Nanobody swaps against an EthD domain-containing protein

The target was an EthD domain-containing protein from Sporocadaceae.

Target sequence: MAPVILNVAYPSGSDFNVEYYTSKHIPLAVEGWKAITSGLKDWKLYTPLGDNSPYAAVLEVTFESMEALVSVQTKAPAELQTKLKEDLVNYSTKPPSMWVSELKASL

Starting nanobody, numbered sequentially along the chain: QVQLVESGGGLVQAEGSLRLSCLVSGDTFPFSVLGWYRQAPGKQREFVARIDYEGDTEYADSVRGRFTISKDNSKKTLYLQMGSLQPEDTAVYYCRLDFFWDYWGQGTQVTVSS

Predicted complex (target, then binder):
């Protein structure tokens, strides 16, 4: 399986708190997920420069394989996943959309 | 957003069979853990069956050997084949998709008469 990206996108109008998300939420997730797999490679958060984006923020989490992504999904302790879900109120008024991408080409 | 729509419920005689379907929108279906749960009147929702990304299945003891979970990734559809149905299988059956967040359908009623 090729490297994959978990995309986590928060809709526009969510009052998205970038500082909280990057300083509190992402570290909680990444620390917990790295305990399950060595295949979490990096993450990048993007916010739009223009006013017409459908998203306020898009997170890309790079896993070295689909197996690494699925291991986090299936093996993460329920307590951690509940904490992450409940933390939403601290950084967004709207839940995210998620999808998985595969790298097909790059420079 | 992910939406789940169950179908195939209805009234059936004891020892009969039914096949439930759950049509799922969204792109995470092939990567998700999918499952069926049920809730009888006055009871808590209980696990019935699940199927993971690799196709590995798990069943509640009460349905093992009678029910079969399966999926079709190309149709984004989850199935539950229910055989040897008994009155105690009467419940609303819910489809669940789990991909970091859990998503639920509205349910389909299964009624097993004696």
């Amino acid at each position: 399986m090729a490297p994959v990206i978990l995309n986590v996108a928060y809709p526009s109008g969510s009052d998205f708190n970038v500082e909280y998300y990057t300083s509190k939420h992402i570290p909680l997730a990444v620390e917990g997920w790295k305990a399950i797999t060595s295949g979490l490679k990096d993450w990048k958060l993007y916010t739009p420069l223009g006013d017409n984006s459908p998203y306020a923020a898009v997170l890309e989490v790079t896993f070295e394989s689909m197996e690494a992504l699925v291991s986090v999904q299936t093996k993460a302790p329920a307590e951690l996943q509940t904490k992450l879900k409940e933390d939403l109120v601290n950084y967004s008024t709207k839940p995210p959309s998620m999808w998985v991408s595969e790298l097909k080409a790059s420079l | 957003q992910v939406q789940l729509v169950e179908s195939g419920g209805g009234l059936v005689q004891a020892e009969g069979s039914l096949r439930l379907s759950c049509l799922v929108s969204g792109d995470t279906f092939p990567f998700s853990v999918l499952g069926w749960y049920r809730q009888a009147p006055g009871k808590q929702r209980e696990f019935v069956a699940r199927i993971d990304y690799e196709g590995d299945t798990e069943y509640a003891d009460s349905v093992r050997g009678r029910f079969t979970i399966s999926k079709d990734n190309s149709k984004k559809t989850l199935y539950l084949q229910m055989g040897s149905l008994q009155p105690e299988d009467t419940a609303v059956y819910y489809c669940r998709l789990d991909f970091f967040w859990d998503y639920w359908g509205q349910g389909t009623q299964v009624t097993v008469s004696s």

All structures and binding effects described here came from computation, not from measurement.

Trial 1. F100N replaced a CDR3 phenylalanine of the binder that sat against target L6, W33, L69, V72, Q73 and M98. The swap was predicted to diminish binding sharply, so the starting design remained the parent sequence. The variant could not be placed reliably, probably because a small polar amide was a poor match for such a hydrophobic pocket.

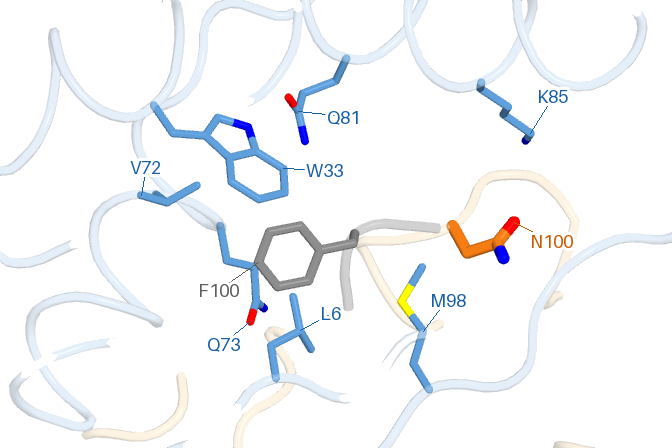
F100N laid onto the parent's pose, with the old side chain gray, the new one orange, and target residues including L6, W33 and M98 blue. Each close-up shows one of several predicted models, with close polar atoms joined by dashes; only those that persist from model to model count as bonds in the text.

Trial 2. D98R reversed the charge of a binder CDR3 residue that had a backbone hydrogen bond to target Q73. It was predicted to be tolerated, without benefit, and was not kept. R98 hydrogen-bonded to the backbone of Q73, while binder D102 lost its salt bridge to target K85, suggesting that this bridge was not essential.

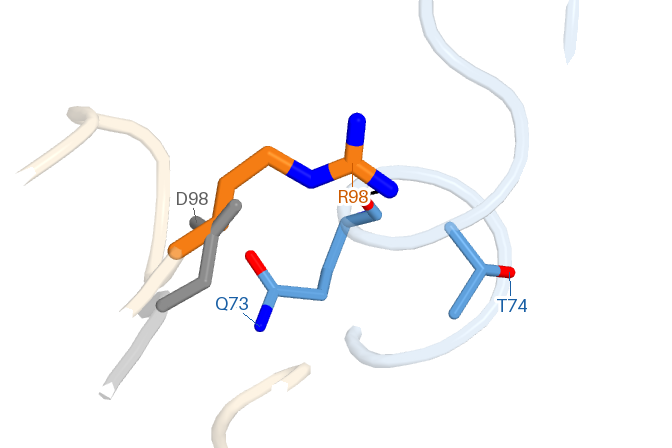
D98R beside target Q73 and T74.

Trial 3. T28V changed a binder CDR1 threonine that only grazed target M98 and W99. The predicted effect was neutral, and the parent sequence stood. Valine made the same glancing contacts, so the threonine hydroxyl seemed to contribute little.

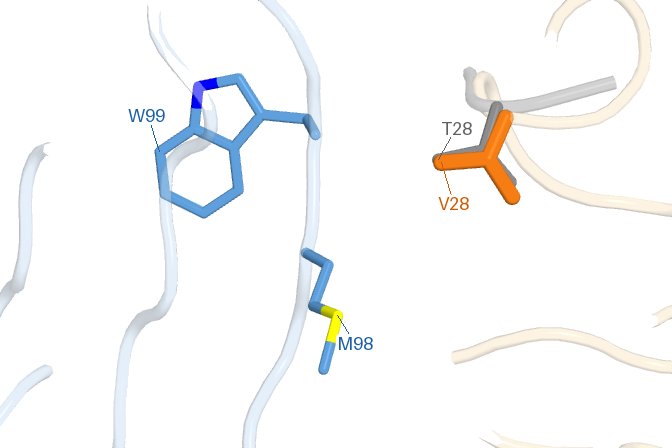
T28V near target M98 and W99.

Trial 4. F100W enlarged the binder ring lodged among target L6, W33, L69, V72, Q73 and M98. The result was a large predicted loss, and F100 stayed. No dependable binding pose emerged. Tryptophan preserved the aromatic character, so its extra bulk was the likely problem.

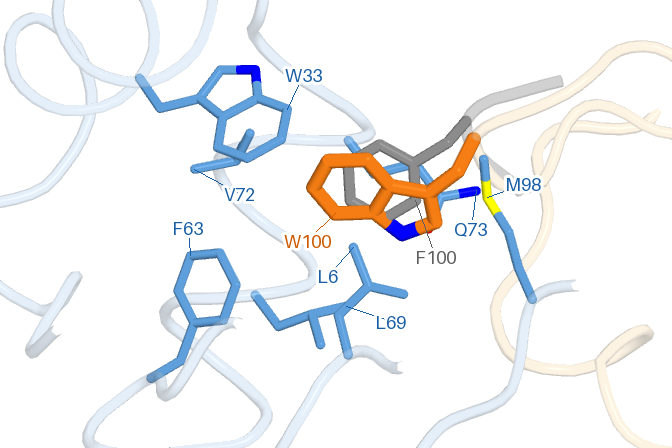
F100W among target L6, W33, F63, L69, V72, Q73 and M98.

Trial 5. V33A trimmed a binder CDR1 residue in faint contact with target Q73 and T74. It was predicted to be harmless but no improvement, and was dropped. Alanine still brushed Q73, and binder Y53 lost contact with target M66. The valine's methyl groups apparently added little.

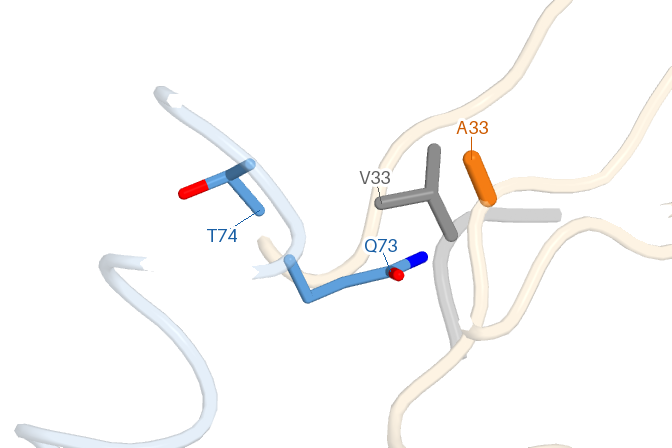
V33A near target Q73 and T74.

Trial 6. S32P altered the neighboring CDR1 serine, which lay at the fringe of target Q73. This was predicted to be very damaging, and serine was retained. The model gave no trustworthy complex. So slight a contact did not explain the loss, though proline may have distorted the loop by restricting its backbone and removing an amide hydrogen.

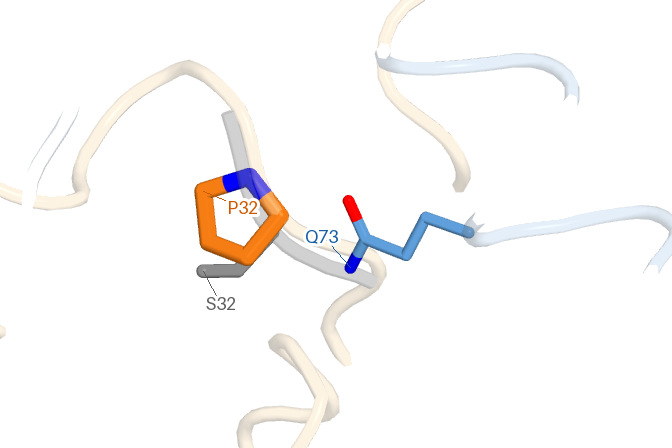
S32P beside target Q73.

Trial 7. F99L exchanged a binder CDR3 ring that rested on target L6, L69, Q73, M98 and V100. The predicted effect was strongly negative, leaving the parent sequence unchanged. The variant's placement was uncertain. Since leucine is also hydrophobic, the site probably needed the size or flat face of phenylalanine.

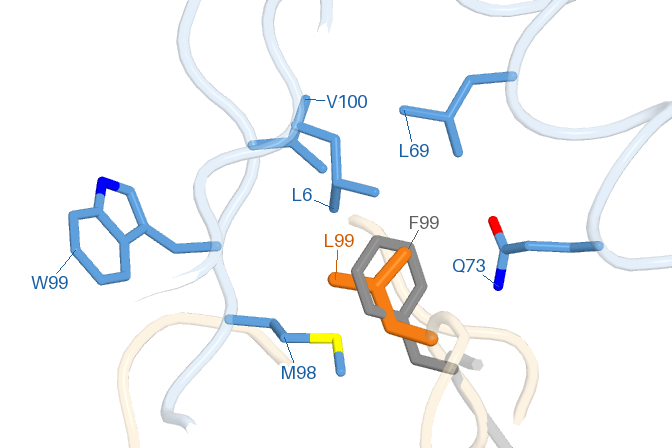
F99L with target L6, L69, Q73, M98, W99 and V100.

Trial 8. T28F put a ring at the binder CDR1 position that skimmed target M98 and W99. Predicted binding was essentially unchanged, and the swap was not adopted. F28 lay against target M98, W99 and V100, and binder Q1 gained a hydrogen bond to target S97. Target K85 formed a salt bridge with binder D98 but also came near the like charge of binder R96, while binder Y53 left target M66. These changes may have offset one another.

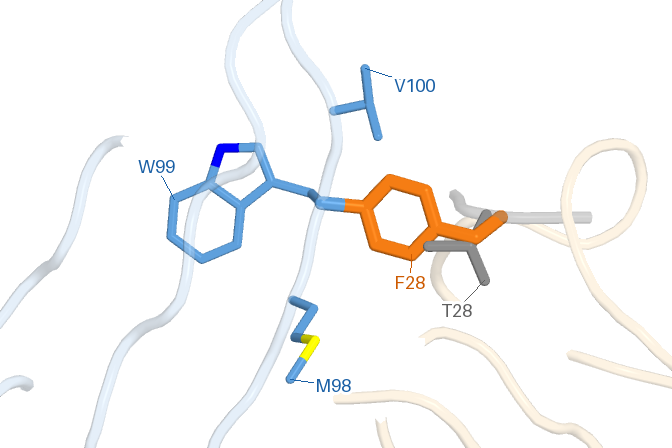
T28F with target M98, W99 and V100.

Trial 9. F99E introduced an acid where the binder's ring met target L6, L69, Q73, M98 and V100. It was predicted to be highly harmful and was discarded. No reliable pose was found, plausibly because the swap both removed the ring and brought a charge into largely nonpolar surroundings.

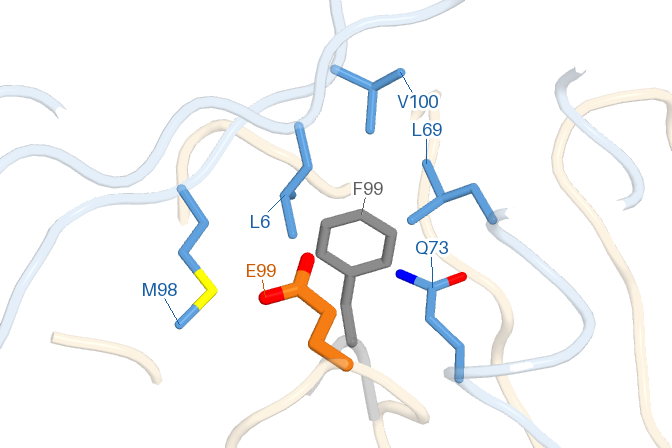
F99E with target L6, L69, Q73, M98 and V100.

Trial 10. F99T set a small, branched residue in place of the same binder ring, between target L6, L69, Q73, M98 and V100. A steep predicted loss kept F99 in the parent sequence. The complex was poorly defined, and threonine was probably too short and polar to cover this patch.

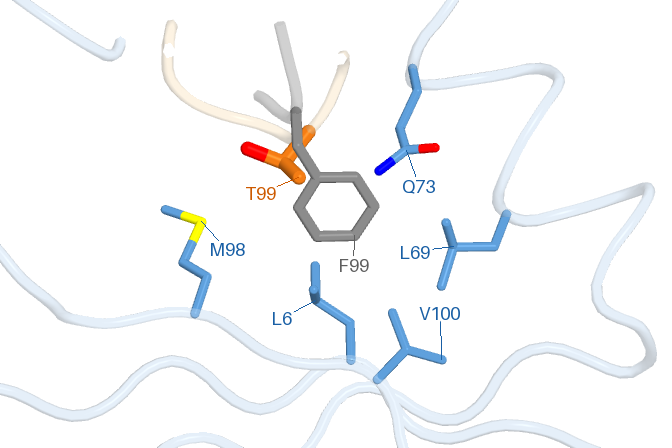
F99T with target L6, L69, Q73, M98 and V100.

Trial 11. F100L put an aliphatic side chain where the binder's phenylalanine contacted target L6, W33, L69, V72, Q73 and M98. It was predicted to boost binding, and the variant became the parent sequence. L100 touched L6, Q73 and M98 and added a backbone hydrogen bond to Q73. Binder F31 traded target V100 for V70, and binder Y53 in CDR2 moved from target M66 and V70 onto T74, hydrogen-bonding to its backbone. The more compact leucine may have let the loops seat better, despite its narrower reach.

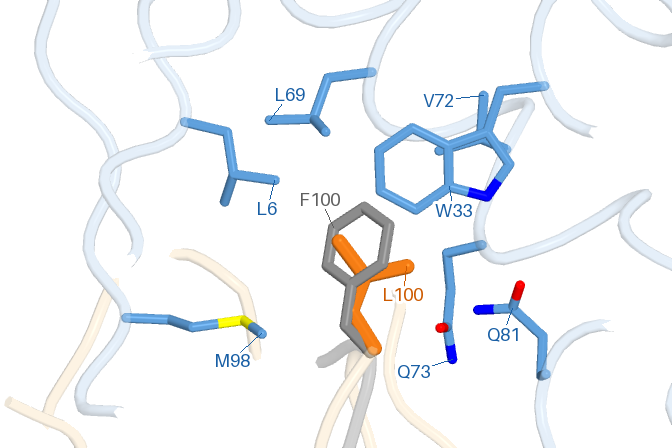
F100L among target L6, W33, L69, V72, Q73 and M98.

Trial 12. Y103F removed the hydroxyl from a binder CDR3 tyrosine that hydrogen-bonded to the backbone of target M98. The swap was predicted to be advantageous and was carried forward with L100. F103 rested against M98 instead. The hydrogen bond may not have repaid the cost of stripping water from the hydroxyl.

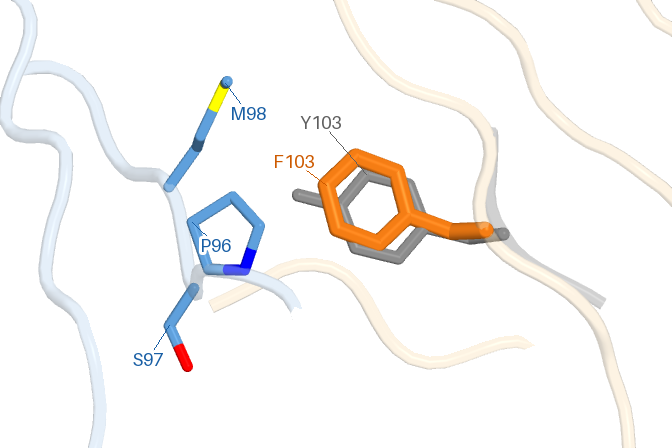
Y103F beside target P96, S97 and M98.

Trial 13. L100M replaced the binder leucine, which by then contacted target L6, V72 and Q73 and retained its backbone hydrogen bond to Q73. This was predicted to diminish binding greatly, so leucine stayed. Methionine also reached target W33 and M98, but the hydrogen bond vanished and the pose shifted. Binder F31 went from target V70 back to V100, and binder Y53 from target T74 to V70. Binder T28 settled on target M98, and binder Q1 lost its packing against target S97. The longer, unbranched chain appeared to undo the seating that leucine had allowed.

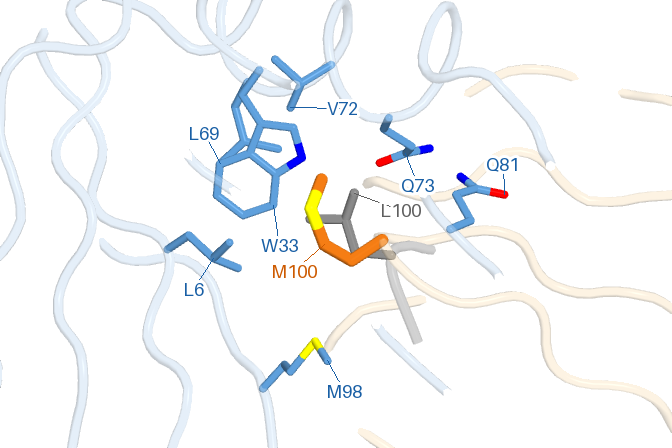
L100M among target L6, W33, L69, V72, Q73 and M98.

Trial 14. F103I substituted a branched aliphatic residue for the binder ring lying on target M98. The predicted effect was severely negative, and F103 was retained. The variant had no convincing bound arrangement. Both tyrosine and phenylalanine had supported a complex, which suggested a need for an aromatic ring here.

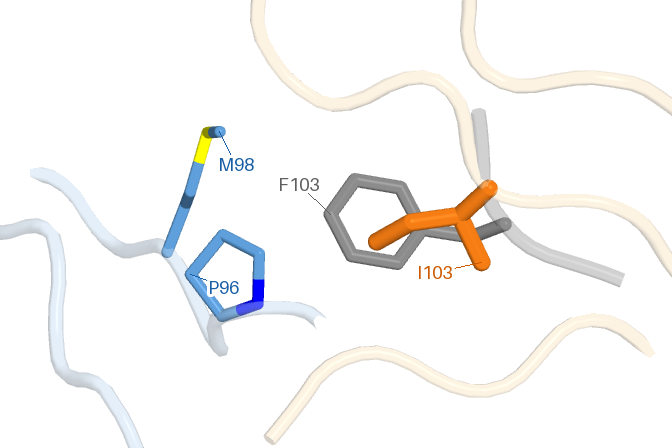
F103I beside target P96 and M98.

Trial 15. R96E/W101F changed two binder CDR3 residues: R96 sat near the like charge of target K85, and W101 leaned on target K85, L88, P95, P96 and M98. The pair brought a predicted gain, and both swaps entered the parent sequence. E96 made no consistent target contact, while F101 nestled against target V8 and P96. Binder F99 picked up target M98, binder L100 reached target W33, and binder D102 formed a salt bridge with K85. Relief of charge repulsion, a better fit for the smaller ring, or both could have been responsible, as neither swap was tried alone.

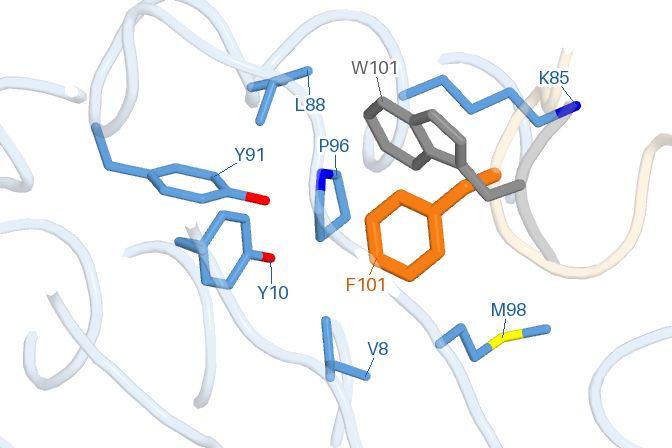
W101F with target V8, Y10, K85, L88, Y91, P96 and M98.

Trial 16. F101A/F103I replaced the binder rings that met target V8 and P96, and target M98, respectively. The combination was predicted to be very harmful and was rejected. No credible pose remained, probably through lost aromatic packing. Because F103I had already caused a large predicted loss alone, the effect of F101A could not be judged.

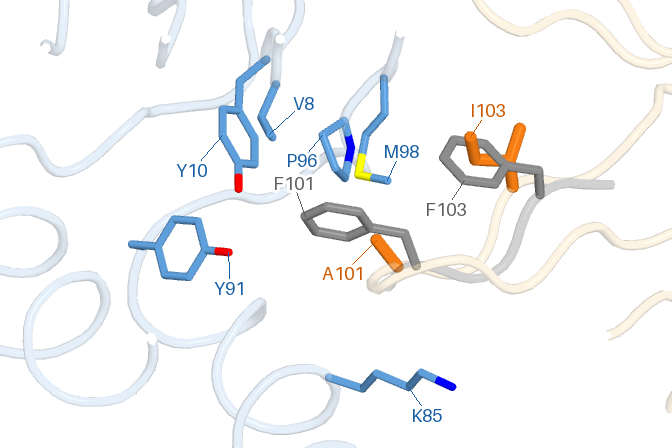
F101A/F103I with target V8, Y10, K85, Y91, P96 and M98.

Trial 17. F99H placed an imidazole where the binder's phenyl ring touched target L69, Q73 and M98. The predicted loss was large, and the parent sequence was kept. The model could not position the variant with confidence. Aromaticity alone seemed insufficient, histidine being smaller and more polar than phenylalanine.

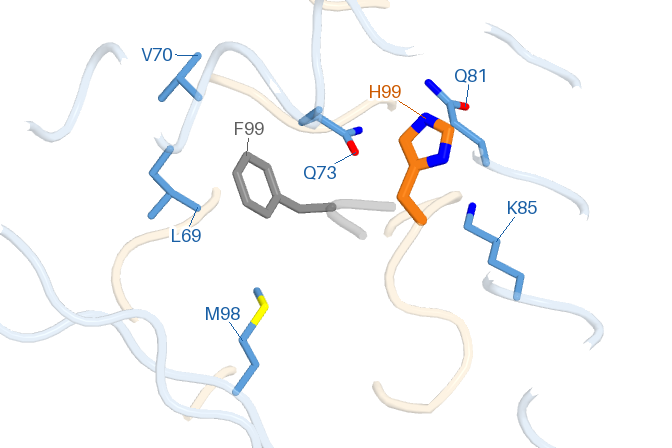
F99H laid onto the parent's pose, with target L69, V70, Q73, Q81, K85 and M98.

Trial 18. T28I/F99S changed binder T28, in marginal contact with target M98 and V100, and binder F99, which pressed on target L69, Q73 and M98. The pair was predicted to be severely damaging and was not kept. No well-defined complex resulted. Losing the ring was the likelier cause, given the earlier swaps at both positions, but this trial did not separate the two.

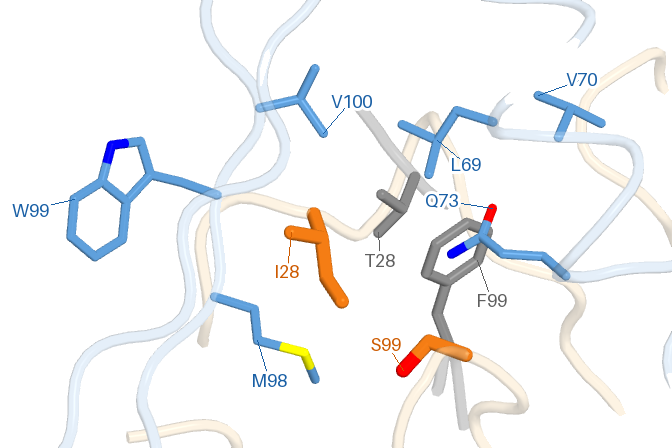
T28I/F99S with target L69, V70, Q73, M98, W99 and V100.

The best design was the one from trial 15, carrying R96E/F100L/W101F/Y103F. It showed a large predicted gain over the start, and its interface was modelled with confidence.

Final sequence: QVQLVESGGGLVQAEGSLRLSCLVSGDTFPFSVLGWYRQAPGKQREFVARIDYEGDTEYADSVRGRFTISKDNSKKTLYLQMGSLQPEDTAVYYCELDFLFDFWGQGTQVTVSS

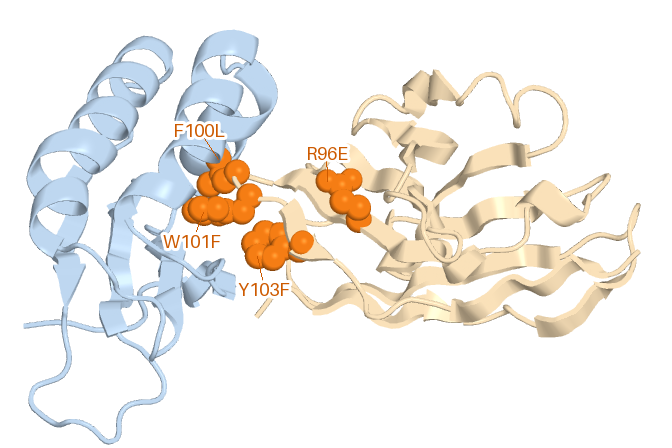
The whole final complex, with the target pale blue, the binder pale orange and the R96E/F100L/W101F/Y103F side chains as orange spheres.

The predictions favored a hydrophobic CDR3 with closely specified shapes. Binder position 99 needed phenylalanine against target L69, Q73 and M98, and every replacement tried came with a large predicted loss. Position 100 did best with leucine, among target L6, W33, V72 and Q73, with a backbone hydrogen bond to Q73. Position 103 preferred phenylalanine on target M98. Binder F101, against target V8 and P96, was favored together with binder E96, though their separate contributions remained unknown.

Around that core, the final model paired binder D98 and D102 with target K85 through salt bridges, although reversing the charge at 98 had been tolerated in the starting design. Binder F31 covered target M66 and V70, and binder Y53 engaged target T74. In the binder's framework, Q1 hydrogen-bonded to target S97, and V2 paired backbone to backbone with target M98. Single swaps at binder positions 28 and 33 made little predicted difference.

For the binder, the predictions argued against polar or smaller residues at 99, asparagine, tryptophan or methionine at 100, isoleucine at 103, and proline at 32. They favored side chains that fitted their sites over ones that simply touched more of the target.